A single tryptophan stands out on this target's surface, with nonpolar neighbours on one side and acidic ones on the other. The target is a RelE/ParE family toxin of a type II toxin-antitoxin system, from Methylococcaceae. The binder is a nanobody, a one-domain antibody fragment that makes contact mostly through three loops, CDR1 to CDR3. Every structure here is computed, and every verdict on binding comes from scoring those models, not from an experiment.

Target sequence: MNWSVQIKEKAVKSLAKINRKDAETIWHFLENELPTMENPRQKGKALVVEFRGMWRYRIGDYRIICEIQDQKVTVMVIEVEHRSKVYKLH

Starting binder sequence: QVQLVESGGGLVQPGGSLRLSCAASGFISRMRLFSWVRQAPGEGFEWVSSIIGKIRVTDGDSAKGRFTTSRDDAKNTLYLQMSNLQPEDTGVYYCATADIRDGDFGLDSWGQGTQVTVSS

The predicted pose of the binder on its target:
């Protein structure tokens, strides 16, 4: 069973700011690995506080925050961010 | 450096379907965004859909789910499957591309367009 992977514009903008090598590694995961998983929850971890109800995968120094929509057989990429999950005021 | 040629337009009755094709040639990096954009007579451009590689971008869908964008990597061809067409969908449909690293997704290459006319 193949899962549809779709992406929000905000996440595309985040990927565009990441260095080319890391962005290509993340993109390879989204295009080729994630859609072919029998169970998209077989990797990654549930988020229970910050993005409650979401799922995340870790690729290098980045985490990929997703909503897994079982009824639509779809994984929606919501955000890509550095794994430090920095909440800082500057 | 990317050349784009649209085809598949034509005259169709309301409720009908068309599949547009966009043949791309030249060097195409994995991180290029391809968009379908349309223009009705006397109007500005309207975004229809975008795809990066095999992944559709889901924000801002002017066709409200009636159109599906896909890509055939082996042929370097993008498709726009249009269904339940209405007179409001009449216009010239362009395939265009951008490097997502431009920050604002500025479309840097455009095809010549293909006319879609929906008329009862």
């Amino acid at each position: 069973m193949n899962w549809s992977v779709q992406i929000k514009e905000k996440a595309v903008k985040s990927l565009a700011k990441i260095n080319r090598k890391d962005a290509e590694t993340i993109w390879h995961f989204l295009e080729n690995e994630l859609p072919t998983m029998e169970n998209p929850r077989q990797k990654g971890k549930a988020l229970v506080v910050e993005f409650r109800g979401m799922w995340r995968y870790r690729i290098g120094d980045y985490r990929i925050i997703c909503e897994i929509q079982d009824q639509k057989v779809t994984v929606m990429v919501i955000e890509v961010e550095h794994r430090s999950k920095v909440y800082k005021l500057h | 450096q990317v050349q784009l040629v649209e085809s598949g337009g034509g005259l169709v009755q309301p409720g009908g379907s068309l599949r547009l094709s966009c043949a791309a040639s030249g060097f195409i990096s994995r991180m290029r965004l391809f968009s379908w954009v349309r223009q009705a007579p006397g109007e500005g451009f309207e975004w229809v859909s975008s795809i990066i590689g095999k992944i559709r971008v889901t924000d801002g869908d002017s066709a409200k789910g009636r159109f599906t964008t896909s890509r055939d990597d082996a042929k370097n061809t993008l498709y726009l499957q249009m269904s339940n067409l209405q007179p409001e969908d009449t216009g010239v449909y362009y395939c265009a591309t951008a490097d997502i690293r431009d920050g604002d997704f500025g479309l840097d290459s455009w095809g010549q367009g293909t006319q879609v006319t929906v008329s009862s």

Residues are numbered straight along each chain, not by an antibody scheme. The tryptophan is Trp27, on a target helix. In the starting model, the binder's Arg30, Met31, Ile52 and Ile55 all rest against it. CDR2 also runs beside a target strand holding Gln6, Ile7 and Lys8, while CDR3 reaches the helix residues Val12 and Ala16. Each candidate below mutates the working design, meaning the best one so far.

### Lys54 to Tyr, Arg56 to His

Tighter or looser binding after Lys54 to Tyr and Arg56 to His? Looser, by prediction, so the working design stays as it is. Both residues sit in CDR2, where the binder's backbone hydrogen-bonds to Glu31 of the target at position 54 and to the backbone of Ile7 at 56. The candidate's modelled placement is too uncertain to read new contacts from. Since the old ones run through backbone, not side chains, they don't explain the drop.

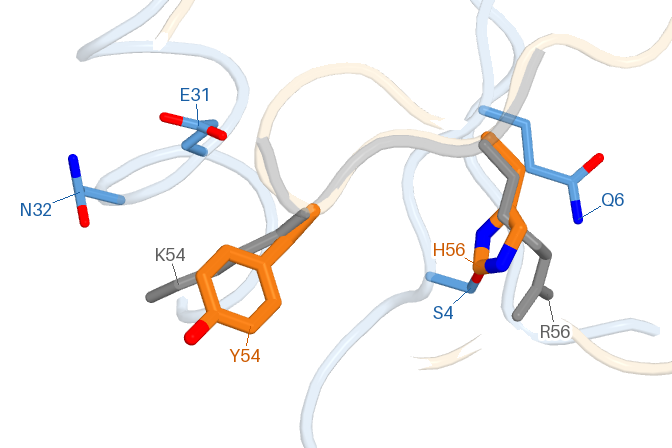
Tyr54 and His56 in orange over the old side chains in gray, with target residues Ser4, Gln6, Glu31 and Asn32 in blue. In every panel, a dashed line is a polar contact in that particular model; the description keeps to bonds found in a majority of the models.

### Ile55 to Asn

Might the Ile55 to Asn variant be expected to bind the target more poorly? Yes, poorer binding is predicted, and the mutation is dropped. Ile55, in CDR2, touches Gln6, Ile7, Trp27, Leu30 and Glu31 of the target. With Asn there, the model finds no reliable pose. A likely reason is that a polar side chain is a poor substitute for a greasy one among Ile7, Trp27 and Leu30.

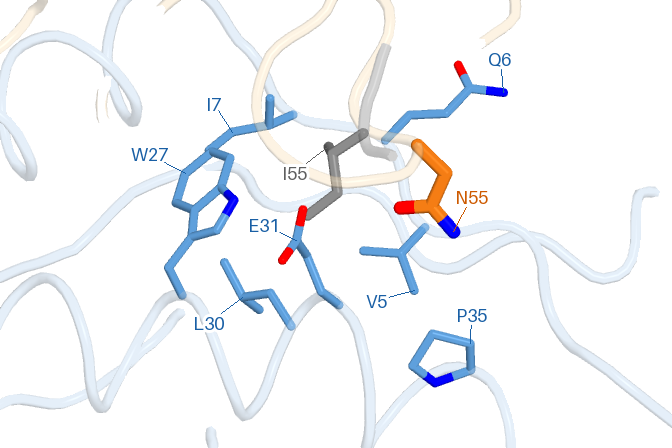
Asn55, laid onto the earlier design's pose, near target residues Val5, Gln6, Ile7, Trp27, Leu30, Glu31 and Pro35.

### Thr58 to Asp, Ile100 to Asn, Phe105 to Leu

Is binding to the target diminished with Thr58 to Asp, Ile100 to Asn and Phe105 to Leu together? Yes, diminished, according to the model, and the working design is kept. Thr58 in CDR2 rests on the target's Gln6 and Met76 and pairs with Ile7 through backbone. In CDR3, Ile100 meets Val12 and Ala16, and Phe105 meets Glu9, Val12 and Lys13. The new contacts can't be trusted. Polar Asn100 facing Val12 and Ala16 may be part of the trouble, but three mutations share the result.

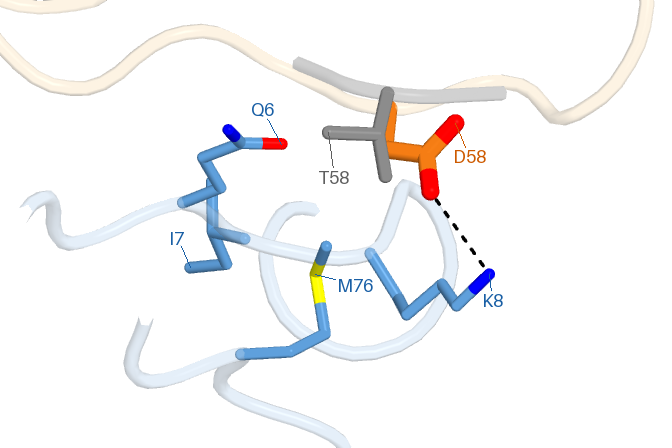
Asp58 in place of Thr58, near target residues Gln6, Ile7, Lys8 and Met76.

### Arg30 to Asp, Ile55 to Pro

What would you expect if Arg30 to Asp and Ile55 to Pro were applied to the binder and then tested against the target? Expect weaker binding, the prediction says; neither mutation is carried forward. Arg30, in CDR1, lies on Trp27 and forms a salt bridge with the target's Glu31, while Ile55 fills the nonpolar spot described above. No dependable pose emerges for the candidate. Asp30 would turn an attraction to Glu31 into a repulsion, which may contribute, though the two changes can't be separated.

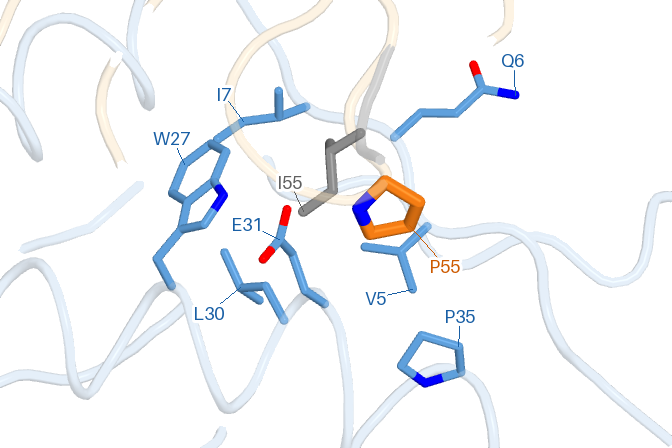
Pro55, laid onto the earlier design's pose, near target residues Val5, Gln6, Ile7, Trp27, Leu30, Glu31 and Pro35.

### Gly53 to Glu, Arg56 to Val, Asp59 to Ser

Is binding to the target worse or better with Gly53 to Glu, Arg56 to Val and Asp59 to Ser? Worse, as modelled, and the working design stands. All three lie in CDR2. Gly53 only grazes Glu31 of the target, and Arg56 pairs with Ile7 through backbone. Asp59 bridges to Lys8 and hydrogen-bonds to the backbone of Glu9, despite sharing that residue's negative charge. The replacements' contacts are unresolved. Glu53 would bring negative charge towards Glu31, one plausible cost among three.

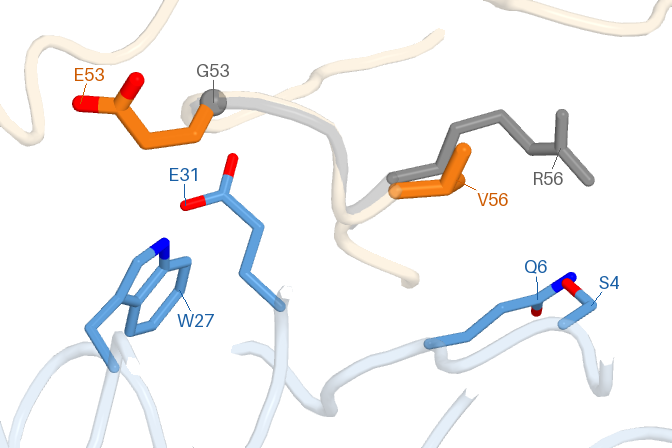
Glu53 and Val56, near target residues Ser4, Gln6, Trp27 and Glu31.

### Met31 to Leu, Thr58 to Ile, Arg101 to Phe

Does the variant with Met31 to Leu, Thr58 to Ile and Arg101 to Phe represent an improvement in binding to the target? Yes, a predicted improvement, and it becomes the working design. In CDR1, Met31 touches only Trp27, whereas Leu31 also reaches Ala23 and Glu24. In CDR2, Ile58 keeps Thr58's contacts with Gln6 and Met76, adds Lys8, and gains a backbone pairing with Glu9 beside the one with Ile7. In CDR3, Arg101 hydrogen-bonds to the backbone of Ala16 and Ile18 but sits near the like-charged Arg20; Phe101 rests on Ala16, Arg20 and Ala23 instead. More nonpolar contact probably helps, but the three mutations can't be credited singly.

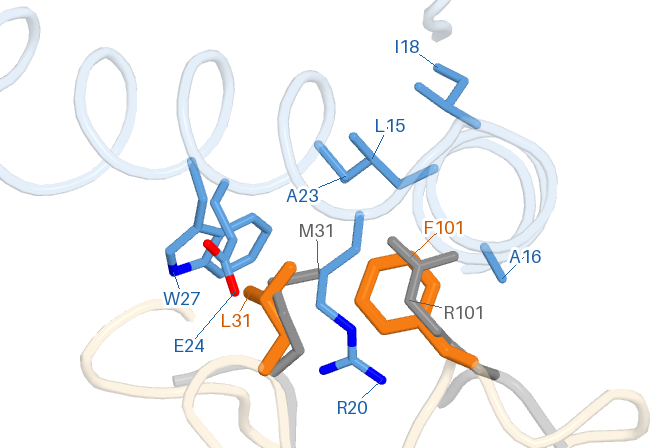
Leu31 and Phe101, near target residues Leu15, Ala16, Ile18, Arg20, Ala23, Glu24 and Trp27.

### Ile58 to Phe

Tighter or looser binding after Ile58 to Phe? Looser, by prediction, so Ile58 stays. Phe58 keeps the backbone pairing with the target's Ile7 and the contacts with Lys8 and Met76, but loses Gln6 and the backbone pairing with Glu9. The larger aromatic ring seems to fit less well beside this strand.

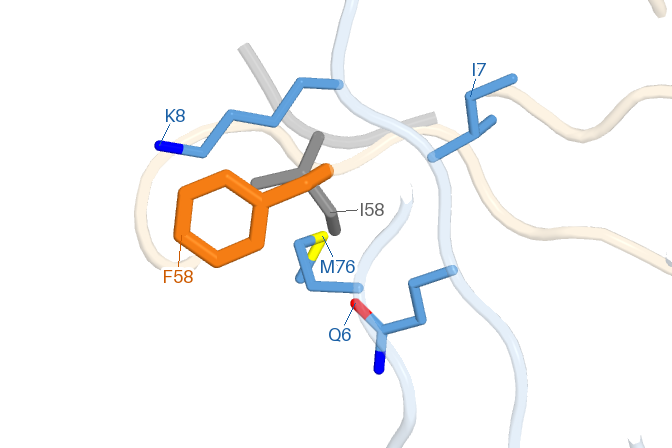
Phe58 in place of Ile58, near target residues Gln6, Ile7, Lys8 and Met76.

### Ile52 to Asn, Ile55 to Tyr, Val57 to Ile

Might the variant with Ile52 to Asn, Ile55 to Tyr and Val57 to Ile be expected to bind the target more poorly? Yes, far more poorly in the model, and all three CDR2 mutations are dropped. Ile52 touches Val12 and Trp27 of the target; Ile55 touches Val5, Gln6, Ile7, Trp27, Leu30 and Glu31; Val57 touches Ile7, Glu9 and Val12. The candidate's pose is unreliable. Polar Asn52 looks ill-suited to Val12 and Trp27, though its share of the loss is unknown.

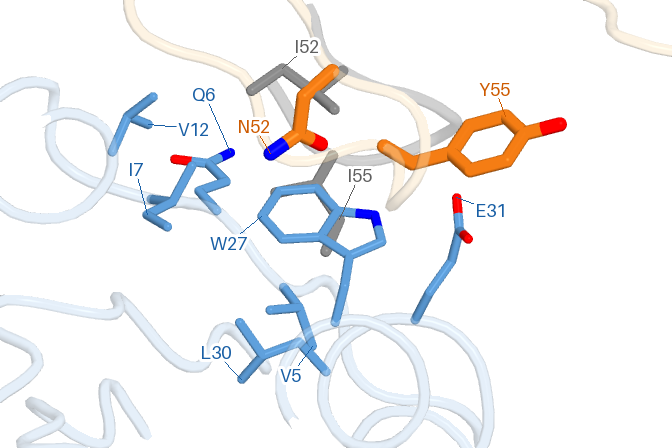
Asn52 and Tyr55, laid onto the earlier design's pose, near target residues Val5, Gln6, Ile7, Val12, Trp27, Leu30 and Glu31.

### Asp59 to Asn

Is binding to the target diminished in the Asp59 to Asn variant? No, it is predicted to be about the same, and the working design keeps Asp59. By now Asp59 mainly sits near Glu9, negative beside negative. Asn59 removes that clash of charge and rests on Glu9, but neighbouring Ile58 loses its contact with Lys8. The two effects may roughly cancel.

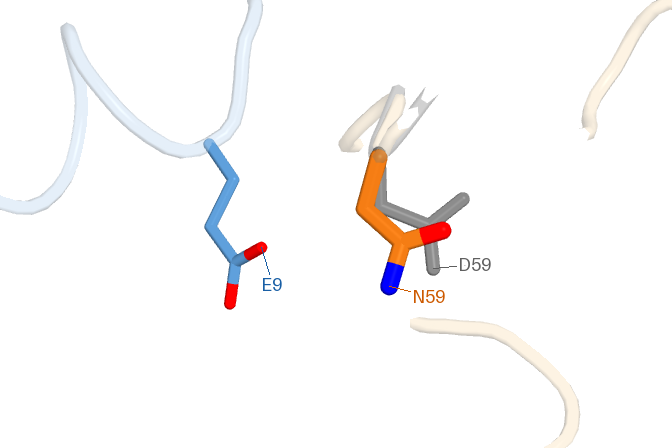
Asn59 in place of Asp59, near target residue Glu9.

### Arg30 to Leu

What would you expect if Arg30 to Leu were applied to the binder and then tested against the target? Expect stronger binding, on the model's evidence; Leu30 joins the working design. In the current pose Arg30 merely grazes Glu24, its earlier bridge to Glu31 no longer seen. Leu30 settles against both Glu24 and Trp27. A nonpolar side chain probably suits the tryptophan's broad, greasy face.

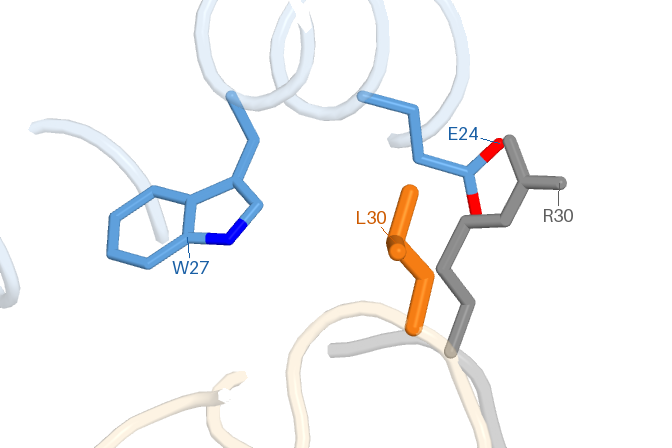
Leu30 in place of Arg30, near target residues Glu24 and Trp27.

### Phe105 to Leu

Is binding to the target worse or better with Phe105 to Leu? Neither; it is predicted to be about level, and Phe105 remains. This CDR3 residue rests on the target's Val12 and Lys13. Leu105 keeps only Lys13, while nearby Ile100 picks up Leu15. That exchange may explain why so little changes.

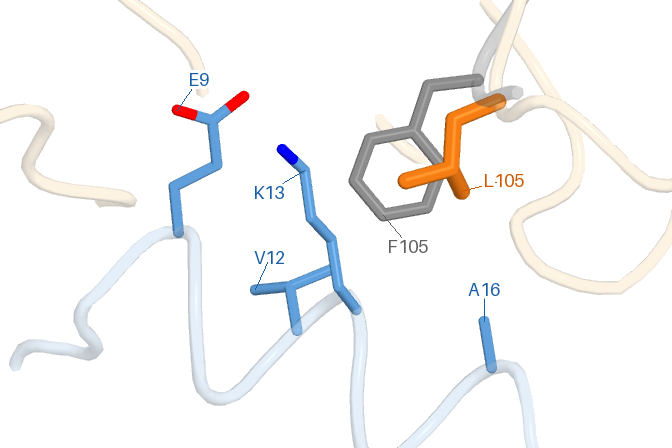
Leu105 in place of Phe105, near target residues Glu9, Val12, Lys13 and Ala16.

### Leu31 to Ile, Ile52 to His, Arg56 to Val

Does the variant with Leu31 to Ile, Ile52 to His and Arg56 to Val represent an improvement in binding to the target? No, a large predicted regression, and nothing is carried forward. Leu31 lies on Ala23, Glu24 and Trp27; Ile52 on Val12 and Trp27; Arg56 pairs with Ile7 through backbone. The model gives no trustworthy pose. Polar His52 is a plausible culprit between Val12 and Trp27, but the candidate doesn't isolate it.

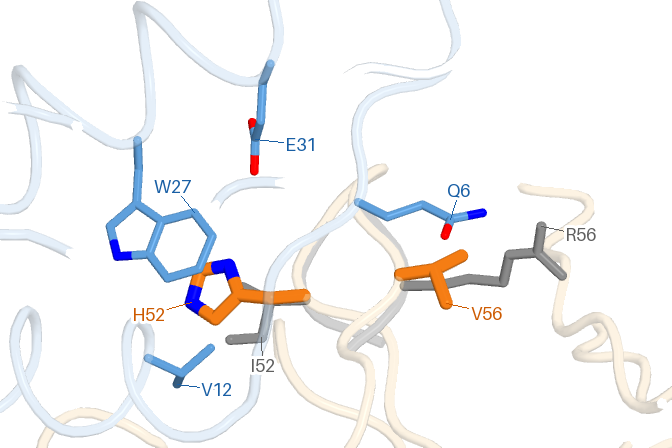
His52 and Val56, near target residues Gln6, Val12, Trp27 and Glu31.

### Leu30 to Asn, Leu31 to Tyr, Ile58 to Leu

Tighter or looser binding after Leu30 to Asn, Leu31 to Tyr and Ile58 to Leu? Much looser, by prediction, and the working design is unchanged. Leu30 and Leu31 share Glu24 and Trp27, with Leu31 also on Ala23. Ile58 holds Gln6 and Met76, plus its backbone pairings with Ile7 and Glu9. None of the replacements can be placed with confidence. Polar Asn30 probably gives Trp27 a poorer partner, but the blame is shared.

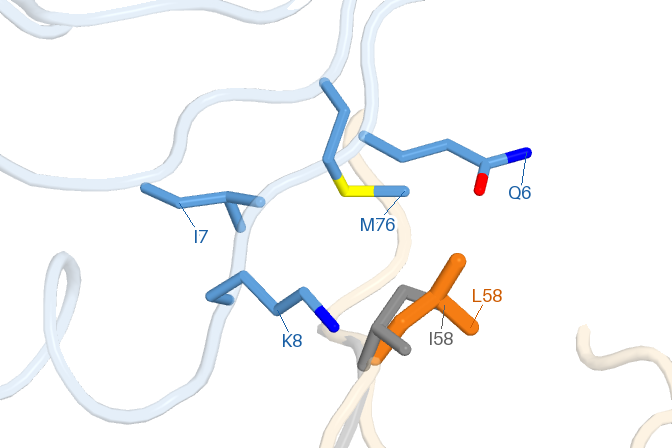
Leu58 in place of Ile58, near target residues Gln6, Ile7, Lys8 and Met76.

### Arg56 to Val

Might the Arg56 to Val variant be expected to bind the target more poorly? No; predicted binding is about the same, and Arg56 is retained. The one listed contact, a backbone pairing with the target's Ile7, survives intact. The side chain therefore seems to matter little here, and Val56 alone is unlikely to account for the losses of earlier candidates that carried it.

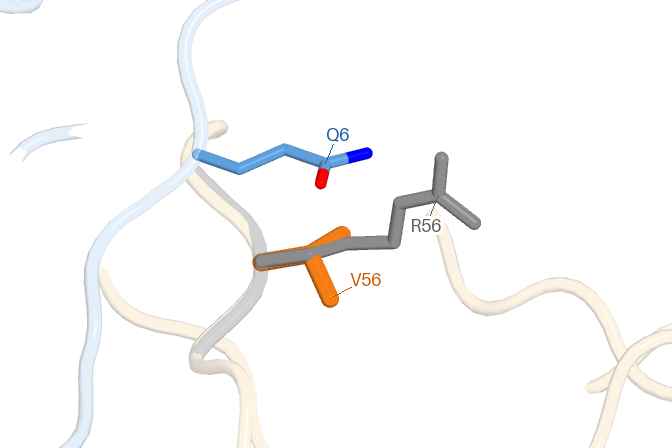
Val56 in place of Arg56, near target residue Gln6.

### Ile55 to Asp, Arg56 to Leu

Is binding to the target diminished in the variant with Ile55 to Asp and Arg56 to Leu? Yes, severely, in the model's view, and both are dropped. Ile55 is still surrounded by Val5, Gln6, Ile7, Trp27, Leu30 and Glu31, and Arg56 still pairs through backbone with Ile7. The new pose is not dependable. Asp55 would put a negative charge among nonpolar residues and close to acidic Glu31, a likely though unisolated cause.

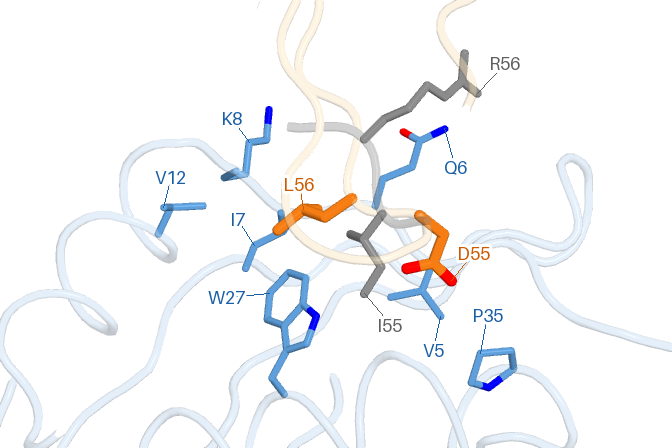
Asp55 and Leu56, laid onto the earlier design's pose, near target residues Val5, Gln6, Ile7, Lys8, Val12, Trp27 and Pro35.

### Ile52 to Asp, Ile58 to Phe, Ile100 to Phe

What would you expect if Ile52 to Asp, Ile58 to Phe and Ile100 to Phe were applied to the binder and then tested against the target? Expect much weaker binding, the prediction says, so all three isoleucines stay. Ile52 touches Val12 and Trp27, Ile58 touches Gln6 and Met76 and pairs with Ile7 and Glu9, and Ile100 touches Val12 and Ala16. Their replacements have no settled positions. A charge at 52, against Val12 and Trp27, is probably costly, but its share can't be measured here.

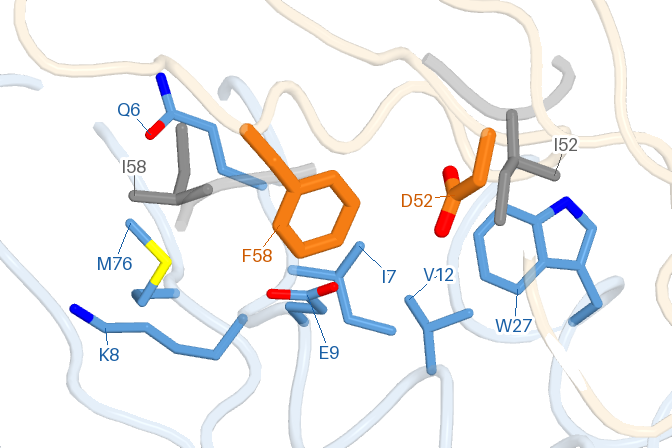
Asp52 and Phe58, laid onto the earlier design's pose, near target residues Gln6, Ile7, Lys8, Glu9, Val12, Trp27 and Met76.

### Ala98 to Arg, Asp102 to Ser

Is binding to the target worse or better with Ala98 to Arg and Asp102 to Ser? Better, as predicted, and both mutations enter the working design. These CDR3 residues have no lasting contact with the target before or after. Nearby, Ile100 gains Leu15 while Phe105 loses Val12 and Lys13. The contacts don't explain the gain.

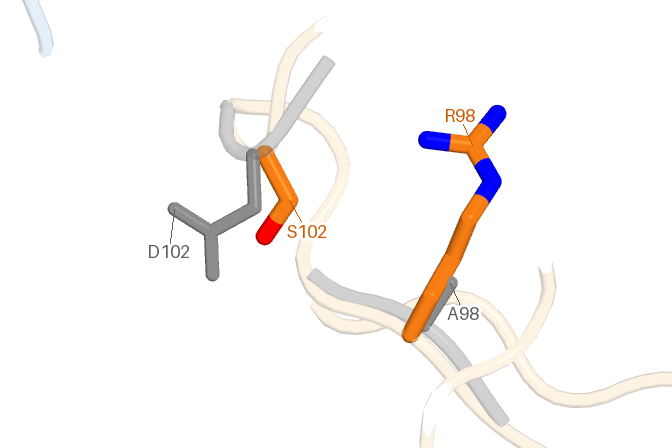
Arg98 and Ser102 in place of Ala98 and Asp102, with no target residue close enough to be drawn.

### Leu30 to Ala, Leu31 to His, Val57 to Ala

Does the variant with Leu30 to Ala, Leu31 to His and Val57 to Ala represent an improvement in binding to the target? No, a large regression is predicted, and the working design holds. Leu30 rests on Glu24 and Trp27, Leu31 on those two and Ala23, and Val57 on Glu9 and Val12. The candidate's contacts can't be resolved. Two smaller side chains and a more polar one would likely cover less of this nonpolar surface, though the mutations aren't separated.

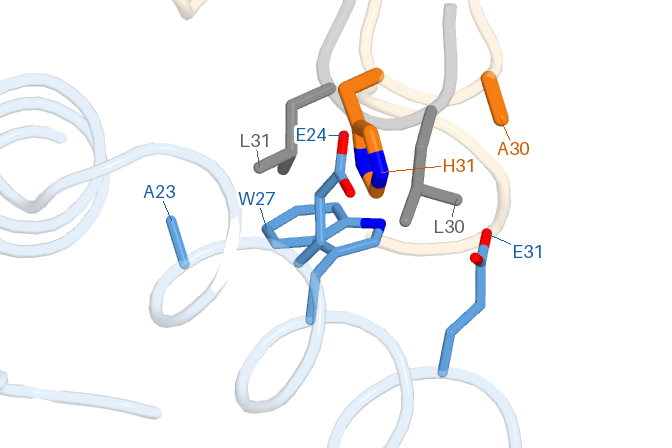
Ala30 and His31, near target residues Ala23, Glu24, Trp27 and Glu31.

### Leu30 to Pro, Ile55 to Leu, Phe101 to Asn

Tighter or looser binding after Leu30 to Pro, Ile55 to Leu and Phe101 to Asn? Much looser, by prediction, and none is kept. This time the contacts are readable. Pro30 hardly meets Trp27, and Leu55 loses only Gln6. Asn101 trades Phe101's contacts with Ala16, Arg20 and Ala23 for a hydrogen bond to Ala16's backbone. Ser29 gains a hydrogen bond to Arg20. The lost nonpolar contact at 30 and 101 probably outweighs the new polar bonds.

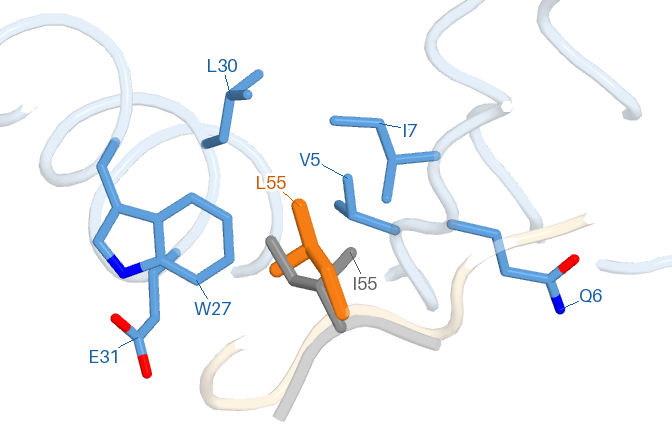
Leu55 in place of Ile55, near target residues Val5, Gln6, Ile7, Trp27, Leu30 and Glu31.

### The design that remains

The overall best is the working design with Arg30 to Leu, Met31 to Leu, Thr58 to Ile, Ala98 to Arg, Arg101 to Phe and Asp102 to Ser. It is predicted to bind far better than the start.

Final binder sequence: QVQLVESGGGLVQPGGSLRLSCAASGFISLLRLFSWVRQAPGEGFEWVSSIIGKIRVIDGDSAKGRFTTSRDDAKNTLYLQMSNLQPEDTGVYYCATRDIFSGDFGLDSWGQGTQVTVSS

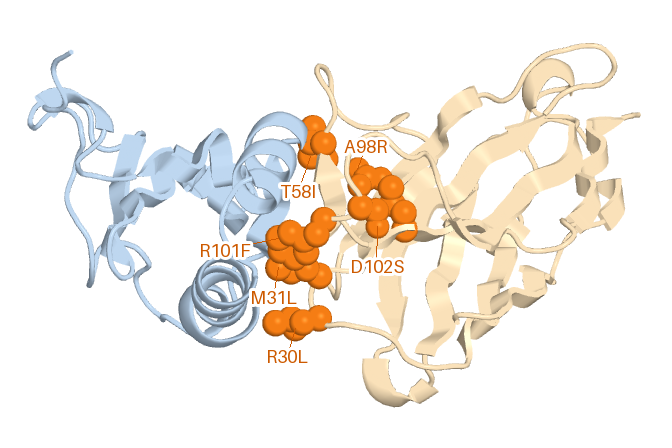
The whole final complex, with the target in pale blue, the binder in pale orange and the changed side chains as orange spheres.

### What this target wants from a binder

The predictions favor a nonpolar surface built around Trp27. Position 55 is the clearest case: Ile holds the spot, Asn alone weakens binding, and every other replacement appears in a losing combination. Position 30 favors Leu over Arg, also shown alone. Ile52 and Leu31 complete the patch, though their replacements were only tried alongside others.

Beside the strand, position 58 favors Ile; Phe alone does worse. Backbone pairing with Ile7 and Glu9 is worth preserving. On the helix, Phe101 and Ile100 cover Ala16, with Phe101 also reaching Arg20 and Ala23, but the evidence for each comes from combinations. Asp99 adds a salt bridge with Arg20 in the final model.

Some positions look forgiving: Arg56 to Val, Asp59 to Asn and Phe105 to Leu each change little alone. Arg98 and Ser102 help as a pair, for reasons the contacts don't show.

What to avoid, as far as the models tell, is polar or charged side chains against Trp27 and its nonpolar neighbours, and probably extra negative charge near Glu31.